# Fitting a nanobody to baseplate assembly protein W

The surface this nanobody covers on baseplate assembly protein W, from Gammaproteobacteria, combines a helix bearing nonpolar and aromatic side chains with a strand offering backbone hydrogen bonds and an acidic side chain.

Target sequence: MKTGTNRDTGAAIGGIPYLRQRLYDVINTPLGSLVGRRDFGSRFYELVDRNVDARFHMEAYIRLSDAINNPANGLEDFRLSEMVVEREGPAHFSITIIGSTAEGETVEMDGIIYG

Starting nanobody: QVQLVESGGGLVQAGGSLRLSCAASGRTSSILLMGWYRQAPGKQRELVAAINILGRTGYGDFVKGRFTISRGNAKNTVYLQMNSLSVEDTAVYYCAASERLTLELRGVTESRFAYWGQGTQVTVSS

Numbering is sequential along each chain, with no antibody scheme. The binder's CDR1 and CDR2 loops meet the target helix at Ala54, His57, Met58 and Tyr61, while CDR3 follows the target strand from Leu80 to Val84.

All structures and binding changes here are computed, and none is confirmed by measurement. Each mutant is built from and compared with the reference, the best design so far.

## 1. Thr102→Val

Problem: Binder Thr102, in CDR3, rests against target Glu82. Does Thr102→Val tighten or loosen binding?

Solution: Predicted binding tightens, and this mutant becomes the reference. Valine keeps the Glu82 contact, and binder Leu32 gains one with target Ala54. Valine's branched, nonpolar side chain may steady an extended backbone beside the target strand.

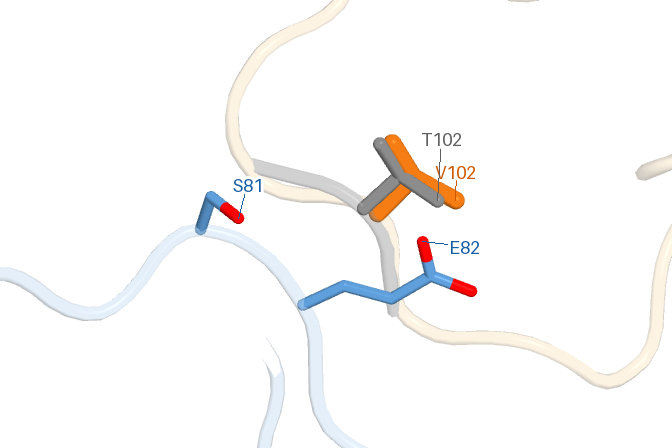
Thr102→Val near target Ser81 and Glu82, with the old side chain gray, the new one orange and target residues blue. Here and below, any dashes link polar atoms that lie close in one sampled model; the description keeps to bonds found in a majority of the models.

## 2. Ser30→Gly

Problem: Binder Ser30, in CDR1, has no lasting target contact. Would Ser30→Gly be preferred over the reference?

Solution: No; neither is predicted to bind better, so the reference stays. Glycine makes no steady contact either.

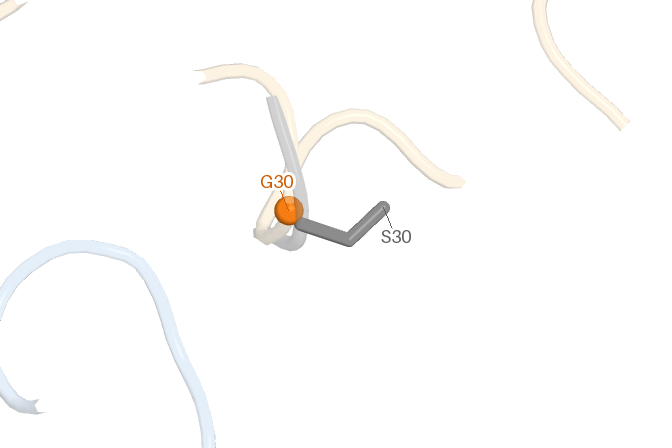
Ser30→Gly, with no target residue close enough to draw.

## 3. Arg56→Gly + Arg100→Leu + Arg112→Tyr

Problem: Binder Arg56, in CDR2, hydrogen-bonds to target Tyr61. In CDR3, Arg100 and Arg112 form salt bridges with target Glu82. Is this triple mutant worse at binding?

Solution: Yes, far worse by prediction, with no reliable bound arrangement. Losing both positive charges beside Glu82 is a plausible cause, though the mutations' effects are entangled.

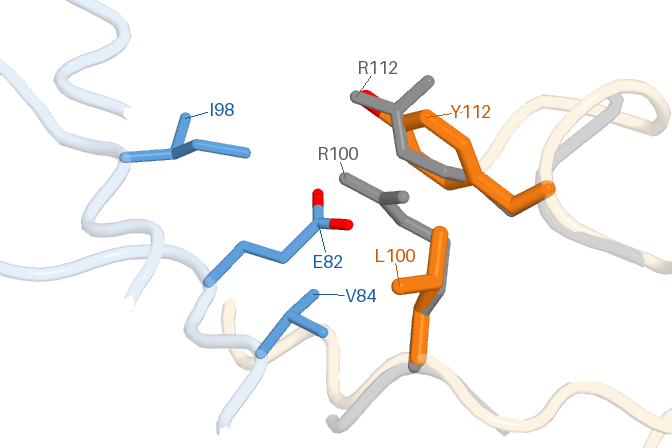
Arg100→Leu + Arg112→Tyr, overlaid on the earlier pose, near target Glu82, Val84 and Ile98.

## 4. Leu103→Asn

Problem: Binder Leu103, in CDR3, nestles against target Tyr61 and Leu80 and pairs backbones with Ser81. What does Leu103→Asn do to affinity?

Solution: It sharply lowers predicted affinity, and the binder's placement becomes uncertain. A polar amide probably cannot replace leucine's hydrophobic packing.

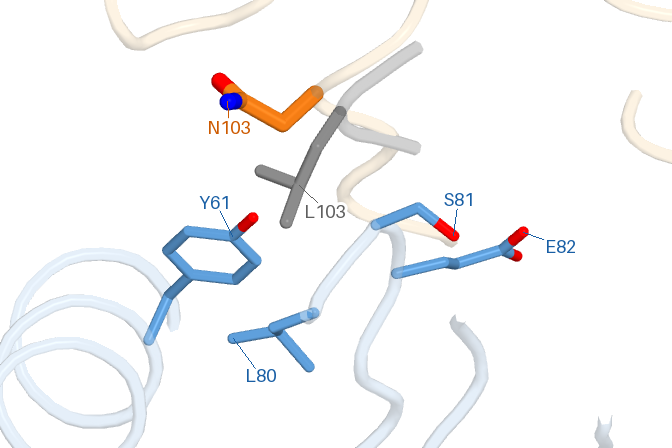
Leu103→Asn near target Tyr61, Leu80 and Ser81.

## 5. Leu103→Arg

Problem: Does Leu103→Arg, replacing the same leucine beside target Tyr61 and Leu80, damage the interface?

Solution: Yes, binding is expected to suffer badly, and no convincing complex emerges. Like asparagine, arginine probably brings too much polarity to this patch.

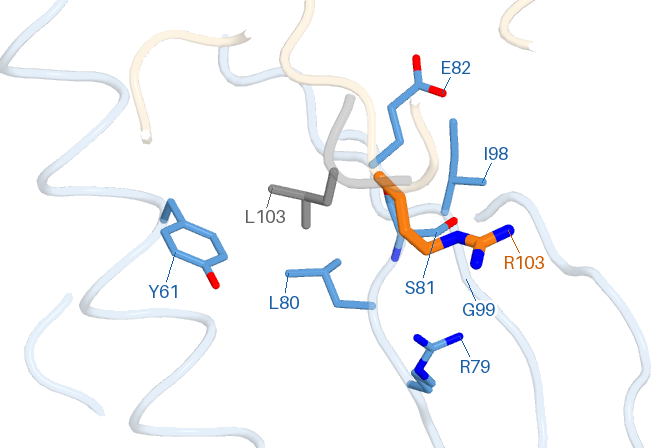
Leu103→Arg, overlaid on the earlier pose, near target Tyr61, Arg79 and Leu80.

## 6. Leu101→Phe

Problem: Binder Leu101, in CDR3, touches target Tyr61 and Met83 and hydrogen-bonds to the latter, backbone to backbone. Would you keep Leu101→Phe or drop it?

Solution: Drop it; modelled binding falls steeply, without a settled pose. The ring is hydrophobic but may be too bulky or rigid here.

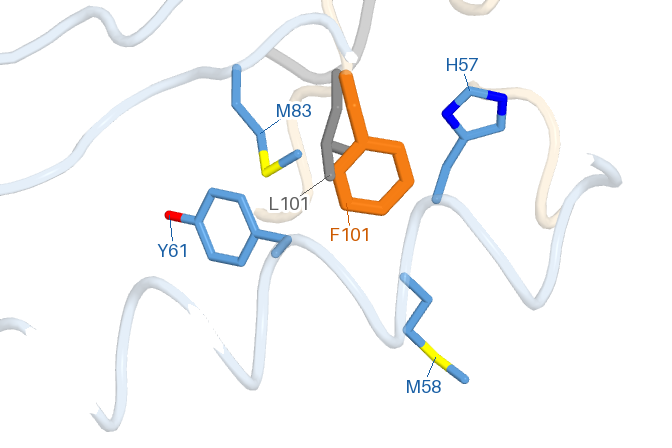
Leu101→Phe among target His57, Met58, Tyr61 and Met83.

## 7. Arg100→Tyr + Leu101→Val + Glu104→Asp

Problem: In CDR3, Arg100 and Glu104 pair with the opposite charges of target Glu82 and Arg79, while Leu101 meets target Tyr61 and Met83. Does this mutant bind more tightly or more loosely?

Solution: Far more loosely, by prediction, and its contacts are unresolved. Lost charge and shortened side chains could both contribute.

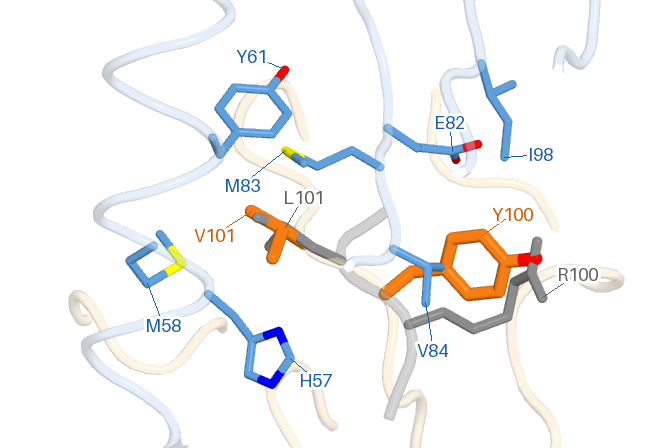
Arg100→Tyr + Leu101→Val near target Tyr61, Glu82, Met83 and Val84.

## 8. Val102→His

Problem: Binder Val102 lies against target Glu82. Would Val102→His be preferred for engaging the target?

Solution: No, the reference is predicted to bind far better. The mutant cannot be placed reliably; perhaps histidine supports an extended backbone less well than valine.

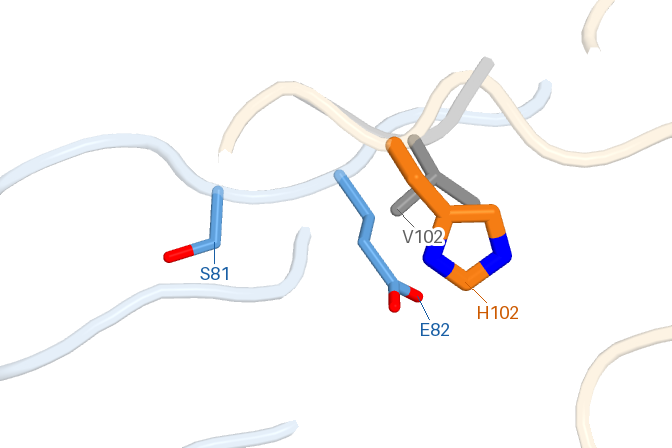
Val102→His near target Ser81 and Glu82.

## 9. Leu54→Asp + Arg100→Gln + Leu101→Ile

Problem: Binder Leu54, in CDR2, covers target Met58 and Tyr61. Binder Arg100 bridges to target Glu82, and binder Leu101 meets target Tyr61 and Met83. Is this mutant worse at binding?

Solution: Yes, computed binding is much worse, with no dependable pose. An acid on a hydrophobic patch, a lost salt bridge and altered branching are all possible causes.

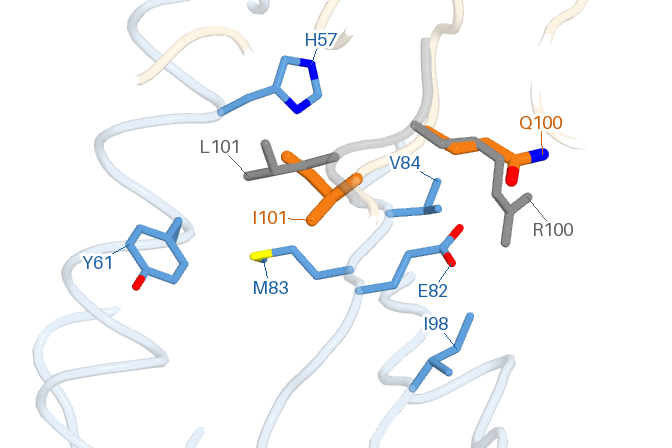
Arg100→Gln + Leu101→Ile, overlaid on the earlier pose, near target Tyr61, Glu82 and Met83.

## 10. Val102→Ser

Problem: What does Val102→Ser, shrinking the binder side chain against target Glu82, do to affinity?

Solution: It lowers predicted affinity and leaves the pose in doubt. Valine and threonine both outperform serine and histidine, suggesting that branching next to the backbone, which favors strands, helps here.

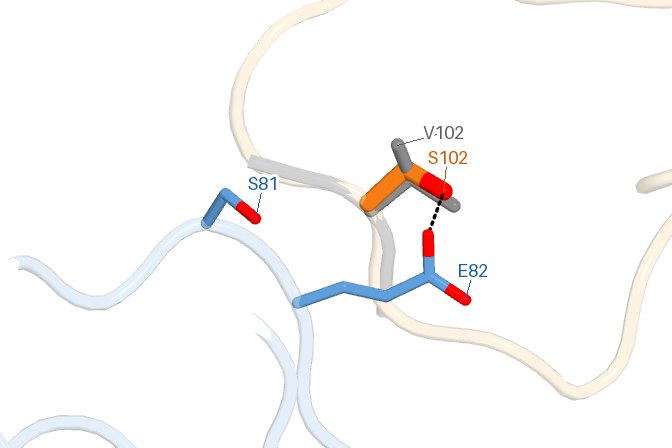
Val102→Ser near target Ser81 and Glu82.

## 11. Arg100→Leu

Problem: Binder Arg100 forms a salt bridge with target Glu82 and leans on Val84. Does Arg100→Leu alone damage the interface?

Solution: Yes, predicted binding suffers greatly, and no trustworthy complex forms. Hydrophobic bulk apparently cannot replace arginine's charge and reach, which may also help explain mutants 3, 7 and 9.

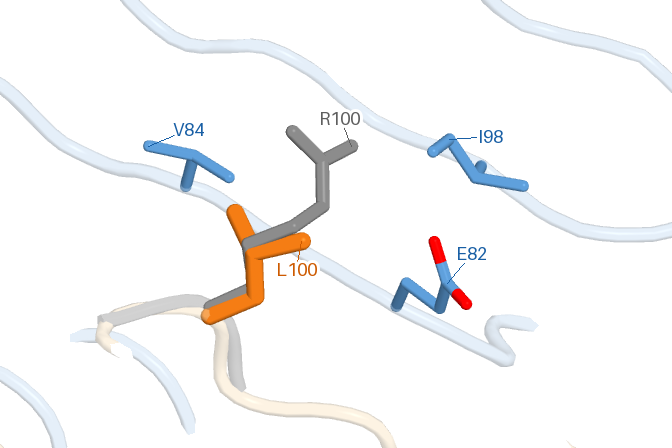
Arg100→Leu near target Glu82, Val84 and Ile98.

## 12. Leu32→His

Problem: Binder Leu32, in CDR1, contacts target Ala54 and His57. Would you keep Leu32→His or drop it?

Solution: Drop it; expected binding is far weaker and the geometry unclear. A polar ring may fit poorly against this part of the helix.

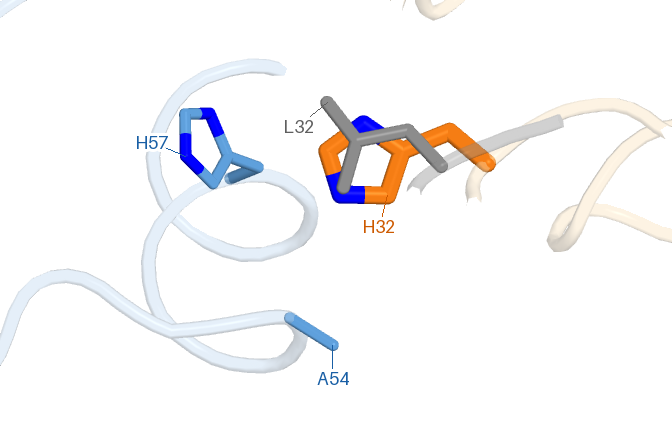
Leu32→His beside target Ala54 and His57.

## 13. Ser30→Gly + Leu32→Val + Arg112→Lys

Problem: Binder Ser30 has no steady partner, Leu32 meets target Ala54 and His57, and binder Arg112 pairs with target Glu82. Does this combination tighten or loosen binding?

Solution: Predicted binding is far tighter, making this the new reference. Gly30 grazes target His57, Val32 rests against it, and Lys112 keeps the Glu82 salt bridge. Binder Arg100 gains a bridge to target Glu108. Meanwhile, binder Ser29 loses its backbone hydrogen bond to target Ala54, binder Leu54 leaves target Met58, and binder Glu104 loses its bridge to target Arg79. The binder may seat itself better, but no single mutation can take the credit.

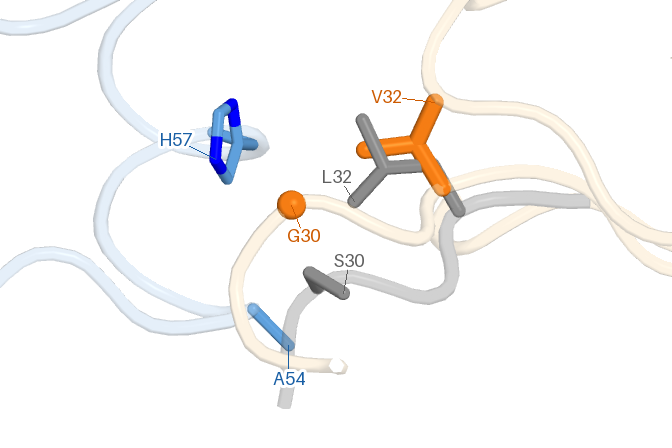
Ser30→Gly + Leu32→Val near target Ala54 and His57.

## 14. Ser29→Trp

Problem: Binder Ser29, in CDR1, only brushes target Val52, Asp53, Ala54 and His57. Would Ser29→Trp be preferred?

Solution: No, the reference is predicted to bind better. Tryptophan settles against Val52 but gives up the other light contacts, perhaps because it is too large for this edge.

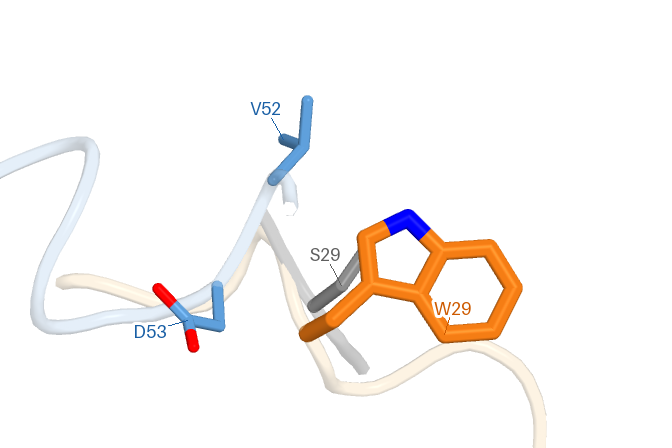
Ser29→Trp near target Val52 and Asp53.

## 15. Ile53→Asn

Problem: Binder Ile53, in CDR2, presses against target His57 and Met58. Is Ile53→Asn worse at binding?

Solution: Yes, far worse as modelled. Asparagine merely skims target Ala54 and Met58. Binder Arg56 loses its hydrogen bond to target Tyr61, although binder Ser29 regains its backbone bond to Ala54. Lost hydrophobic packing is the likely cost.

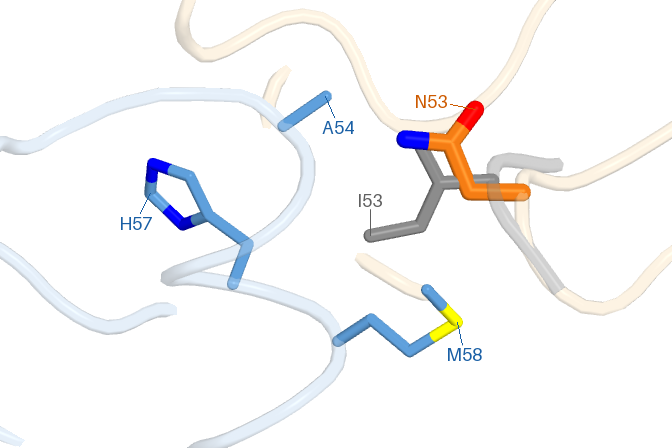
Ile53→Asn near target Ala54, His57 and Met58.

## 16. Arg56→Trp + Val102→Tyr + Lys112→Tyr

Problem: Binder Arg56 hydrogen-bonds to target Tyr61, while binder Val102 and Lys112 meet target Glu82. What do three aromatic replacements do to affinity?

Solution: They greatly lower computed affinity, leaving no credible pose. Added bulk and the loss of lysine's salt bridge may both matter.

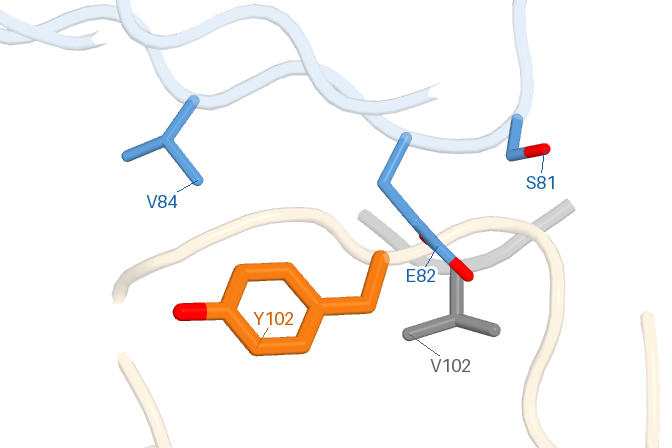
Val102→Tyr near target Ser81, Glu82 and Val84.

## 17. Ser29→Asp

Problem: Binder Ser29 lightly touches target Val52, Asp53, Ala54 and His57. Does Ser29→Asp damage the interface?

Solution: No, predicted binding holds about level, and the reference stays. Aspartate makes the same faint contacts, suggesting that this edge tolerates a small charged residue.

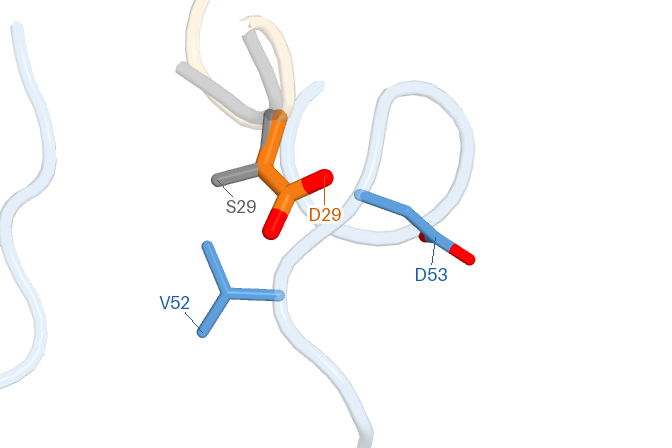
Ser29→Asp near target Val52 and Asp53.

## What this target wants

The best design is mutant 13, carrying Ser30→Gly + Leu32→Val + Thr102→Val + Arg112→Lys. It is predicted to bind far better than the starting nanobody.

Final sequence: QVQLVESGGGLVQAGGSLRLSCAASGRTSGIVLMGWYRQAPGKQRELVAAINILGRTGYGDFVKGRFTISRGNAKNTVYLQMNSLSVEDTAVYYCAASERLVLELRGVTESKFAYWGQGTQVTVSS

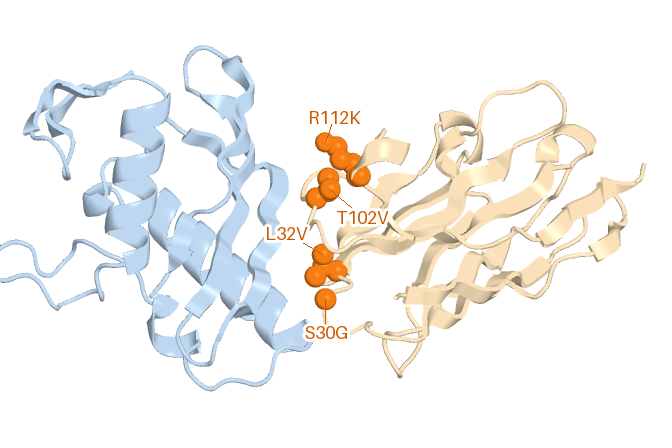
The final complex, with the target pale blue, the binder pale orange and side chains that differ from the start as orange spheres.

The predictions favor a CDR3 that pairs backbones with target Ser81 and Met83, with leucines at binder positions 101 and 103 against target Tyr61 and a valine between them. They also favor positive charge beside target Glu82, supplied by binder Arg100 and Lys112, though only position 100 is tested alone.

Along the target helix, they favor aliphatic side chains at binder positions 32 and 53. Binder Leu54 and Arg56 contact target Tyr61, but their individual importance is untested. Peripheral binder positions 29 and 30 accept some small replacements.

The binder changes predicted to be worth avoiding are removal of the charge at 100, polar residues at 32, 53 or 103, serine or histidine at 102, and large rings at 29 or 101.